Scientist: A lone tryptophan sits among phenylalanines in the helical binding site of our target, an HPt domain-containing protein from the Bacteroidota/Chlorobiota group.

The target sequence is: MKIPDDPFVQELLPEFIDTWMDDLQNNMPKYLESKNSTELYRLAHTLKGSCLQFGLDEIAAKGIELMEYAKNEEWSKANEIANSLLGLFKNAKDFLIEKGLYEIE

The starting minibinder, of 73 residues, is: HLTEEEQEKLAQKLVLKAILKLIKKVQGVPPEDVSDEELEESIDEEADKNGINEKLREAAKKEFIDWYKENIL

Folding the sequences together gives this model.
């Protein structure tokens, strides 16, 4: 997983990752269960846009895929992406922990 | 004295902090209900903390609002 070298970005990444992991655990499952294509698309759009700004290009690419699946109501594929997103953020978290940049307090 | 490159990096930092606050904020609020003034206020709050001049903060506001329209709405 490629993590940006920019100290300003790295400083903010722990809070960014924690915020998204919370949202992916608490809100995205609701949208998938209710088949709320509108809210799932909005979540995916925000994920893509924010991840591009924070340099998490691999996750942003998954956001683009999720936008398409939500728009086209391809729920099986949307669920597959959803299941992978937490793992991607966990990989980024593990990298930051390894570098001593991640604080859990 | 900041170079143009250094000013751009500082504006990016303000935008990144504002994006982070926005992600937390929109979890319970429809994104279309967030006004341009609220977006600008987020930039001003971060700029005030860091003593950022008015020209740089106005550039950051424009970038953040443009990002919001392109990526949230």
């Amino acid at each position: 997983m490629k993590i940006p070298d920019d100290p300003f970005v790295q400083e903010l990444l722990p809070e960014f990752i924690d915020t998204w992991m919370d949202d992916l655990q608490n809100n995205m499952p609701k949208y998938l269960e209710s088949k709320n294509s509108t809210e799932l698309y909005r979540l995916a759009h925000t994920l893509k846009g924010s991840c591009l700004q924070f340099g998490l290009d691999e996750i942003a690419a998954k956001g683009i895929e999720l936008m398409e699946y939500a728009k086209n109501e391809e729920w099986s594929k949307a669920n597959e992406i959803a299941n992978s997103l937490l793992g991607l953020f966990k990989n980024a978290k593990d990298f930051l922990i390894e570098k001593g940049l991640y604080e859990i307090e | 004295h900041l170079t143009e490159e250094e000013q751009e990096k500082l504006a990016q930092k303000l935008v990144l902090k504002a994006i982070l606050k926005l992600i937390k904020k929109v979890q319970g609020v429809p994104p279309e209900d967030v006004s341009d003034e609220e977006l600008e206020e987020s930039i001003d709050e971060e700029a005030d903390k860091n003593g950022i001049n008015e020209k740089l903060r106005e550039a950051a506001k424009k970038e953040f609002i443009d990002w919001y329209k392109e990526n949230i709405l």

Colleague: All the structures and binding outcomes we discuss are computed, and none is measured.

Scientist: The first trial is Lys17Met/Leu20Ile, in the binder's first helix. Lys17 touches target Leu12, and Leu20 touches target Glu15 and Phe16. What happens?

Colleague: It comes out ahead in the prediction and becomes the running best. Both positions keep their partners, and Ile20 also reaches target Phe54. Either mutation may suit this nonpolar patch better.

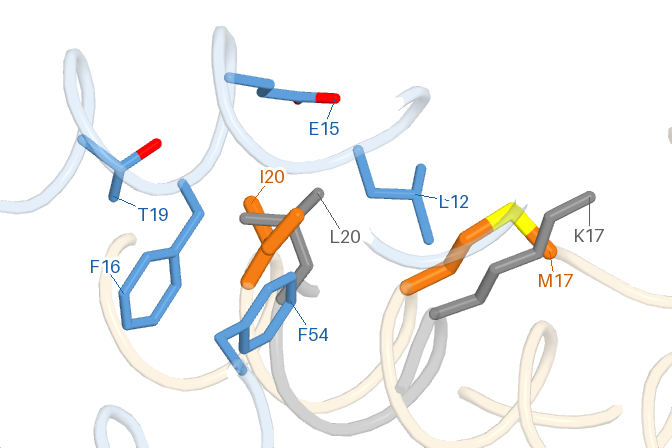
Leu20Ile and Lys17Met, with old side chains gray, new ones orange, and target residues including Leu12, Phe16 and Phe54 blue. These views use one predicted model apiece and draw its polar contacts as dashes; the text follows the consensus of the predictions, so the two can differ.

Scientist: What about Ile19Asn/Ile20Pro? Binder Ile19 lies against target Ser50, Gln53 and Phe54, and Ile20 against Glu15, Phe16 and Phe54.

Colleague: In the prediction it comes out far behind, with no reliable placement on the target. Proline probably disturbs the helix, and asparagine offers less nonpolar surface.

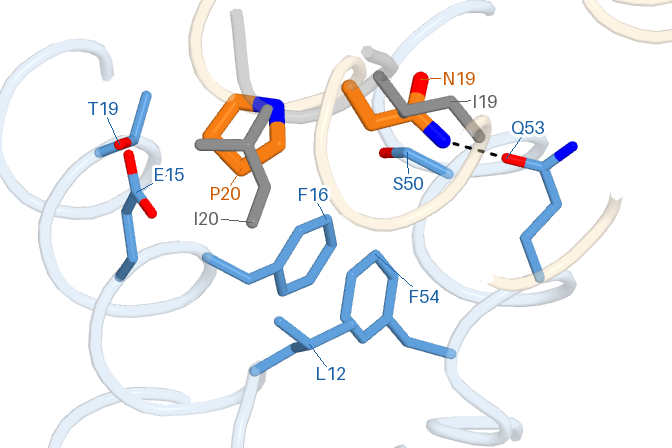
Ile20Pro and Ile19Asn near target Phe16, Ser50 and Phe54.

Scientist: And Ile19Phe/Trp67Phe? Binder Trp67, in the third helix, touches target Gly49 and shares Ser50 and Gln53 with Ile19.

Colleague: That pair comes out far behind, and its docking is uncertain. A ring at 19 might crowd the site while a smaller ring at 67 covers less.

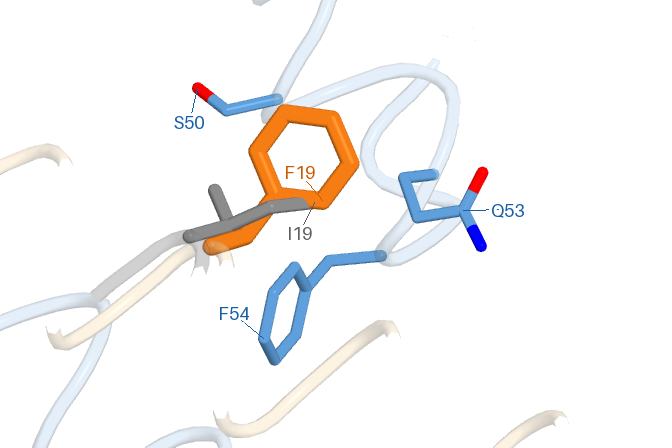
Ile19Phe beside target Ser50, Gln53 and Phe54.

Scientist: How does Gln27Lys fare? That first-helix glutamine hydrogen-bonds to target Asn27.

Colleague: It comes out about level in the prediction and is not kept. The lysine only grazes target Asp23 and Tyr31, suggesting the hydrogen bond adds little.

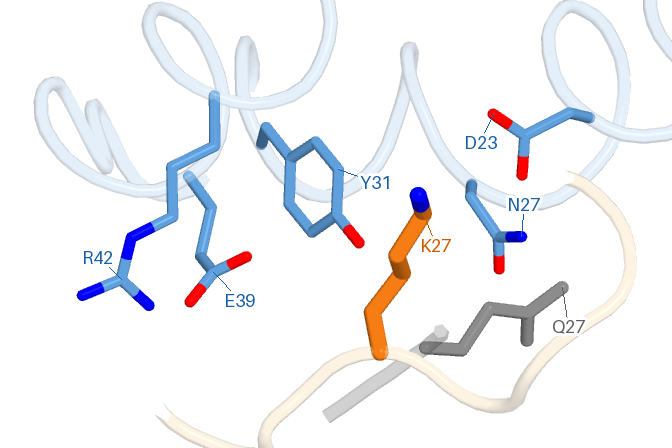
Gln27Lys with target Asp23, Asn27 and Tyr31.

Scientist: Leu56Ile changes a third-helix residue with no lasting target contact. What follows?

Colleague: This comes out ahead and is carried forward. Ile56 also stays off the target, though binder Lys9 gains a salt bridge to target Asp6. Local contacts don't explain the result.

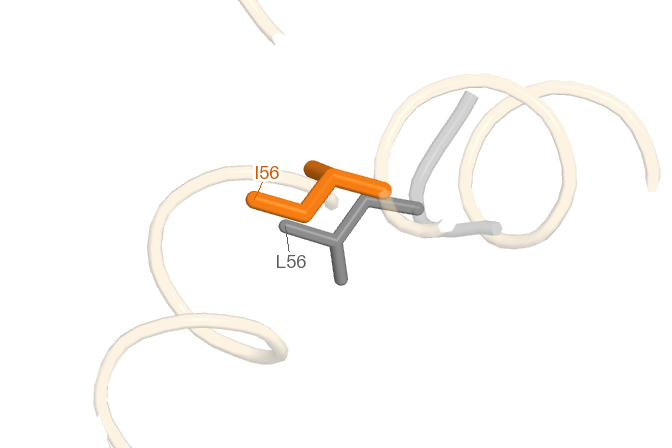
Leu56Ile, with no target residue close enough to draw.

Scientist: Next is Lys9Tyr/Leu10Pro/Ile20Leu/Ile23Val. Lys9 pairs with target Asp6 and touches Phe8, which Leu10 brushes. Ile20 has its usual partners, and Ile23 meets target Phe16, Thr19 and the tryptophan, Trp20.

Colleague: The set comes out behind in the prediction. The salt bridge goes, Leu20 loses target Phe54, and Val23 loses target Phe16. Binder Gln12 now bonds to Asp6, and Pro10 and Leu16 rest on Phe8, but apparently these gains cannot offset the losses or any helix strain from proline.

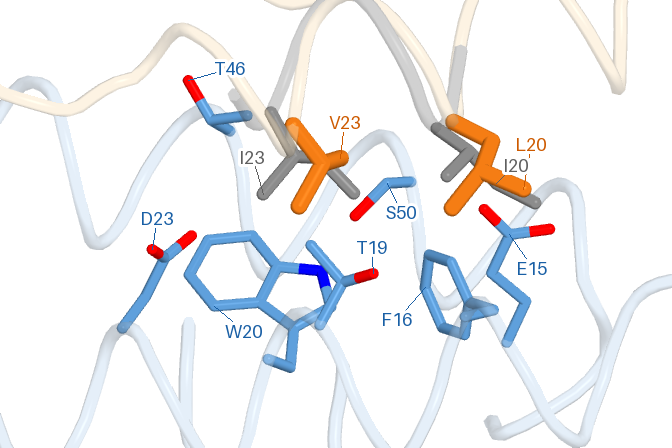
Ile23Val and Ile20Leu facing target Glu15, Phe16, Thr19 and Trp20.

Scientist: What of Ile19Asn/Lys24Ile? Ile19 touches target Ser50, Gln53 and Phe54, while Lys24 forms a salt bridge with target Glu15 and touches Thr19.

Colleague: It comes out behind. Asn19 loses Gln53 and Ile24 keeps only Thr19, so reduced packing or the missing charge pair could be responsible. Since Asn19 still docks here, proline looks like the larger problem in the earlier pairing.

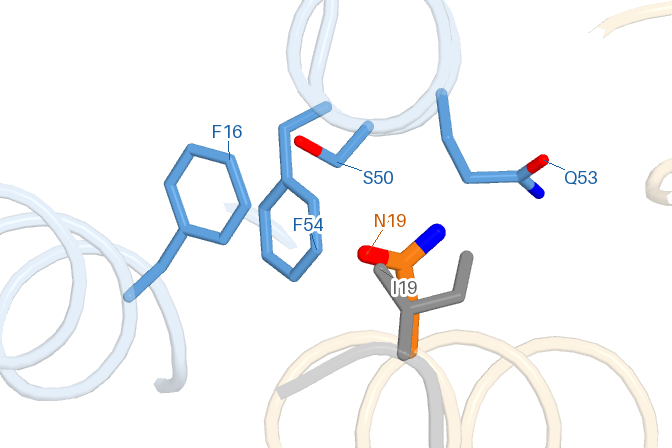
Ile19Asn among target Phe16, Ser50, Gln53 and Phe54.

Scientist: And Leu16Trp/Ile19Tyr? Binder Leu16 contacts target Val9 and Leu12, and shares Gln53 and Phe54 with Ile19.

Colleague: The variant comes out far behind in the prediction, without a dependable bound arrangement. Two large rings may overfill a space suited to aliphatic side chains.

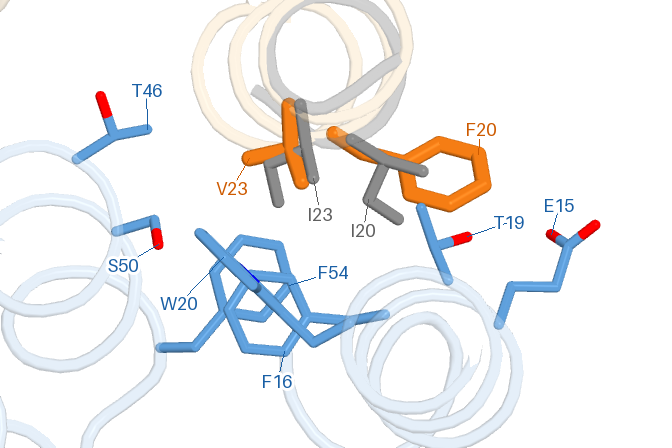
Leu16Trp and Ile19Tyr near target Val9, Gln53 and Phe54.

Scientist: Consider Ile19Val/Glu32Gln/Trp67Gln/Asn71Thr. Besides Ile19, this changes loop residue Glu32, which skims target Arg42; Trp67, which covers target Gly49 and bonds to Gln53; and Asn71, which meets target His45 and Gly49.

Colleague: Together they come out behind. Val19 loses Gln53 and Gln32 leaves the target. Gln67 and Thr71 keep their hydrogen bonds but lose Gly49. Smaller side chains probably cover this surface less well, though the Lys9 salt bridge also disappears.

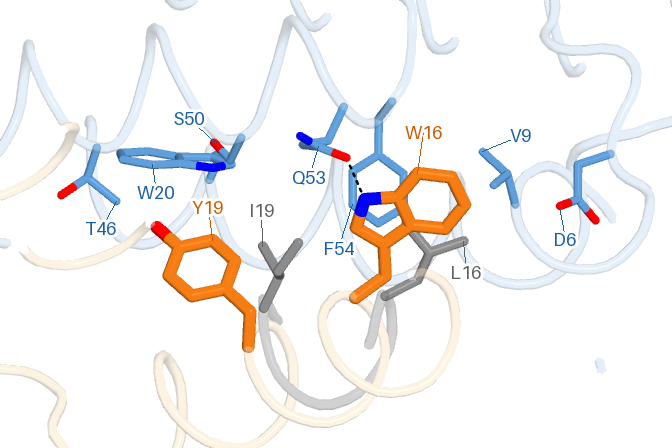
Ile19Val and Trp67Gln with target Gly49, Ser50, Gln53 and Phe54.

Scientist: How about Lys9Trp/Val29Ala? Lys9 contacts target Asp6 and Phe8, and Val29, in the binder's loop, just reaches target Arg42.

Colleague: In the prediction, this comes out behind. Trp9 retains Phe8 but cannot form the salt bridge, and Ala29 makes no steady contact. Binder Ile19 also loses target Phe54, so the cost may extend beyond the charge pair.

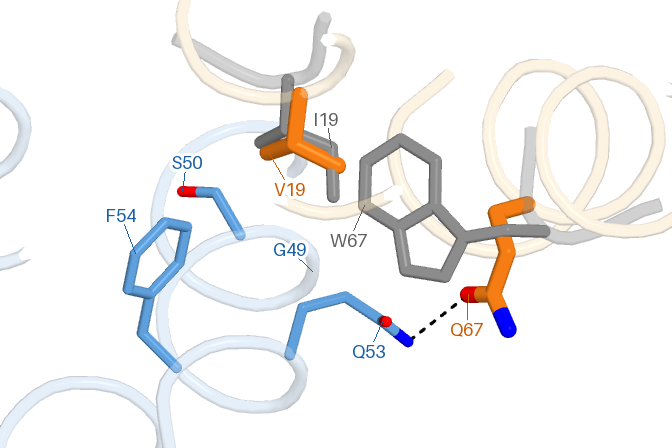
Lys9Trp beside target Asp6 and Phe8.

Scientist: Take Leu10Tyr/Leu16Val/Ile20Arg/Ile23Val. Leu10 brushes target Phe8, and the others span target Leu12, Phe16, Trp20 and Phe54 between them.

Colleague: That comes out far behind, with no trustworthy docking. A plausible cause is putting arginine's charge against nonpolar rings while shrinking its neighbors.

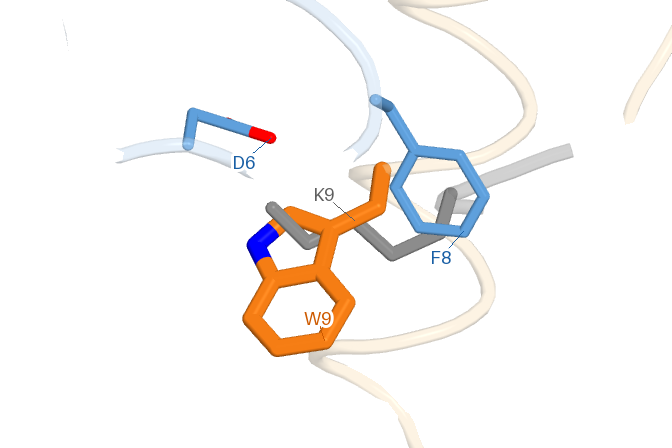
Lys9Trp beside target Asp6 and Phe8.

Scientist: Before we move on, where would Arg20 and Val16 sit if the binder kept its earlier position?

Colleague: Presumably around target Leu12, Phe16 and Phe54, like the residues they replace.

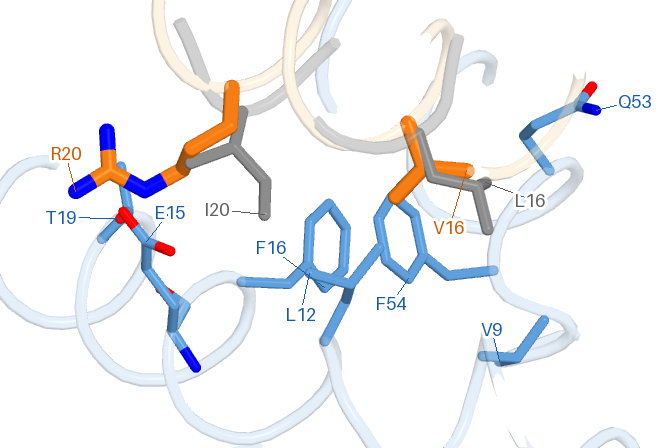
Ile20Arg and Leu16Val laid onto the earlier design's pose, near target Leu12, Phe16 and Phe54.

Scientist: What does Lys13Phe/Ile23Leu/Gln27Lys/Ile72Val do? Lys13 touches target Phe8 and pairs with Glu11. Ile23 meets target Phe16, Thr19 and Trp20, Gln27 has only glancing contacts, and Ile72 meets target His45 and Thr46.

Colleague: It comes out ahead in the prediction, giving a new running best. Phe13 spreads over Phe8, Glu11 and Leu12, and Leu23 keeps Phe16 and Trp20. Lys27 and Val72 make little or no contact, while binder Glu70 and Asn71 gain backbone hydrogen bonds to His45 and Thr46. The ring's broader coverage may help, but it isn't isolated.

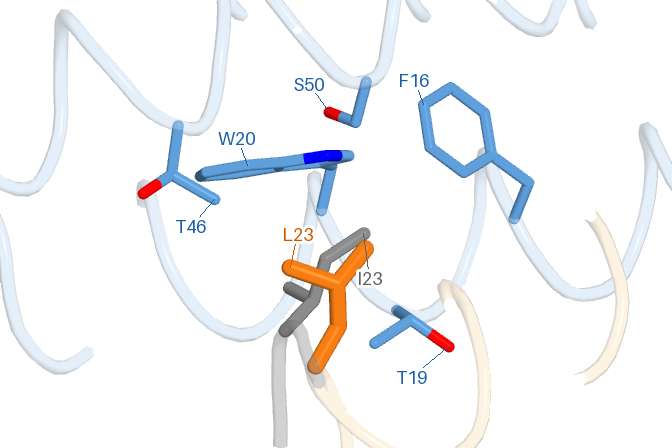
Ile23Leu facing target Phe16, Thr19 and Trp20.

Scientist: And Ile20Leu/Glu58Lys? Ile20 now touches target Leu12, Glu15, Phe16 and Phe54; Glu58 has no steady target partner.

Colleague: This pair comes out behind. Leu20 loses Leu12 and Phe54, and Lys58 stays off the target. Leucine again misses Phe54, suggesting isoleucine's shape fits better.

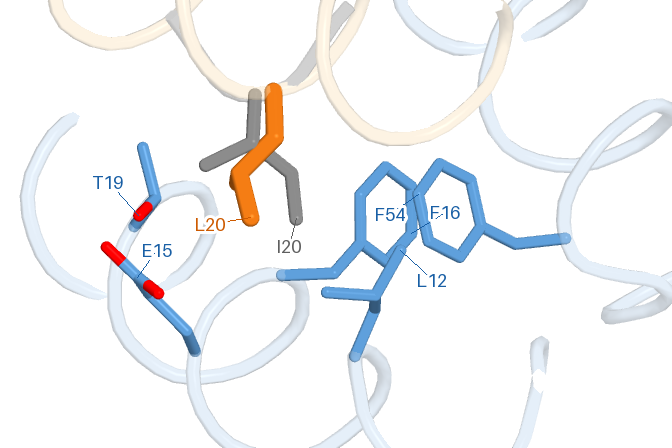
Ile20Leu with target Leu12, Glu15, Phe16 and Phe54.

Scientist: What about Phe13Lys/Glu70Thr? Phe13 covers target Phe8, Glu11 and Leu12, and Glu70 bonds through its backbone to target His45.

Colleague: It comes out behind in the prediction. Thr70 keeps that bond, while Lys13 regains the Glu11 salt bridge but loses Leu12. Nonpolar coverage seems worth more at 13 than charge pairing.

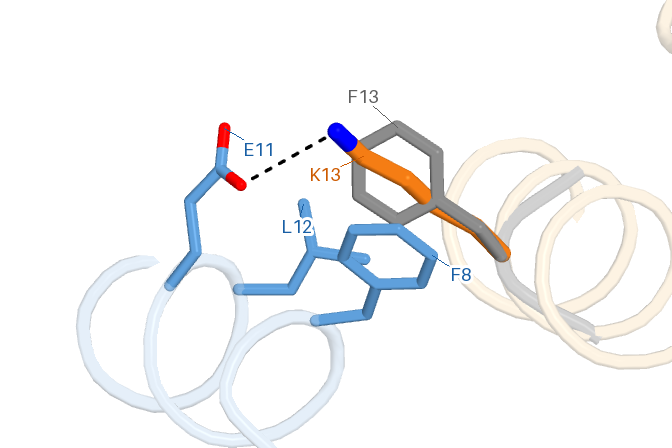
Phe13Lys beside target Phe8, Glu11 and Leu12.

Scientist: Then Ile20Trp/Pro31Tyr? Ile20 has the same partners, and loop residue Pro31 rests against target Arg42.

Colleague: The design comes out far behind. Trp20 hydrogen-bonds to target Thr19 and the Glu15 backbone but loses Leu12 and Phe54, and Tyr31 touches target Thr46 instead. Binder Lys24 loses its salt bridge, perhaps because the added bulk displaces the helix.

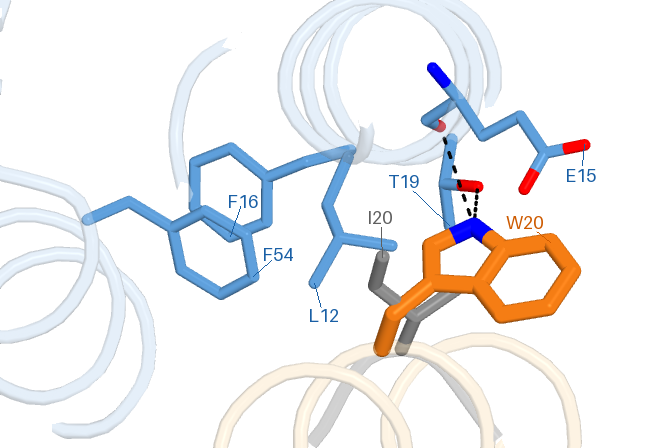
Ile20Trp among target Glu15, Phe16, Thr19 and Phe54.

Scientist: How does Leu22Ile/Val26Ile fare? Neither first-helix residue steadily touches the target.

Colleague: In the prediction it comes out ahead, and both mutations are kept. Neither isoleucine joins the interface, but binder Lys27 gains a salt bridge to target Asp22. Altered packing within the binder might position the helix better.

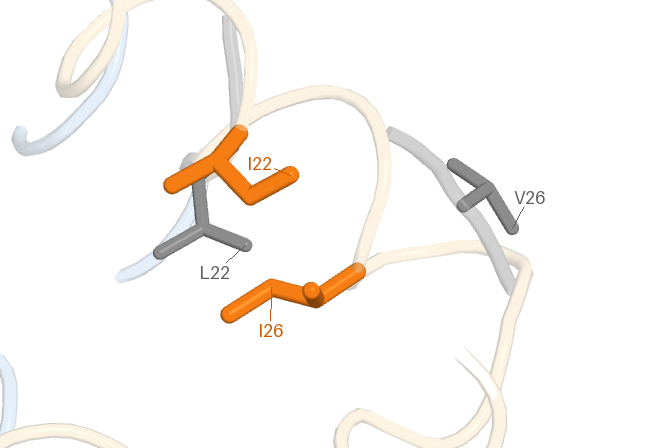
Leu22Ile and Val26Ile, with no target residue near enough to show.

Scientist: And Ser42Met/Glu63Lys? Ser42, in the binder's second helix, has no steady target contact, and Glu63, in the third, grazes target Gln53.

Colleague: They come out ahead in the prediction and are retained. Neither new residue holds a target contact, so the contacts leave this gain unexplained.

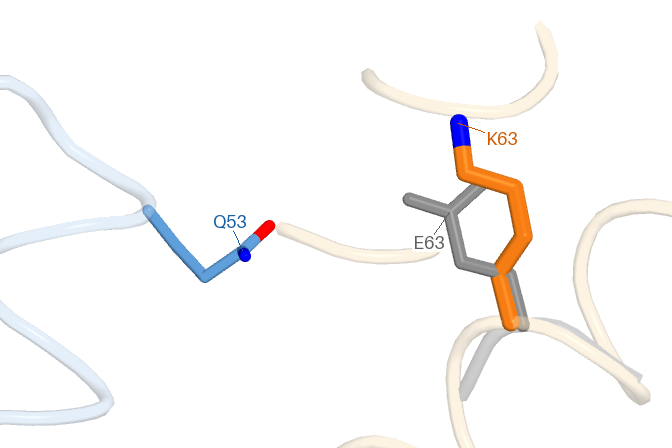
Glu63Lys with target Gln53.

Scientist: Which design is best overall?

Colleague: That one, carrying Lys13Phe/Lys17Met/Leu20Ile/Leu22Ile/Ile23Leu/Val26Ile/Gln27Lys/Ser42Met/Leu56Ile/Glu63Lys/Ile72Val. It comes out far ahead of the start in the prediction, with a confidently modelled interface.

Its sequence is: HLTEEEQEKLAQFLVLMAIIKILKKIKGVPPEDVSDEELEEMIDEEADKNGINEKIREAAKKKFIDWYKENVL

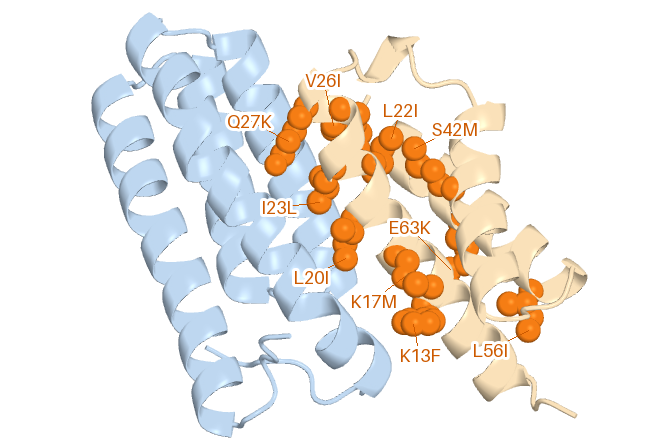
The final complex, with the target pale blue, the binder pale orange, and side chains differing from the start as orange spheres.

Scientist: So what does this target want from a binder?

Colleague: The predictions favor a helical stripe of medium-sized nonpolar side chains, Leu16, Ile19, Ile20 and Leu23, against target Leu12, Phe16, Trp20 and Phe54. Binder Phe13 and Met17 extend it over target Phe8 and Leu12. Around it, binder Lys24, Lys27 and Glu32 pair with target Glu15, Asp22 and Arg42, respectively. Binder Trp67 covers target Gly49, Ser50 and Gln53, while the backbone at 70 and 71 bonds to target His45 and Thr46.

They disfavor proline in the first helix, large rings, polar groups or smaller side chains in the stripe, and shrinking Trp67, although that evidence comes from combined mutations. They also favor some changes away from the interface, including conservative swaps to isoleucine.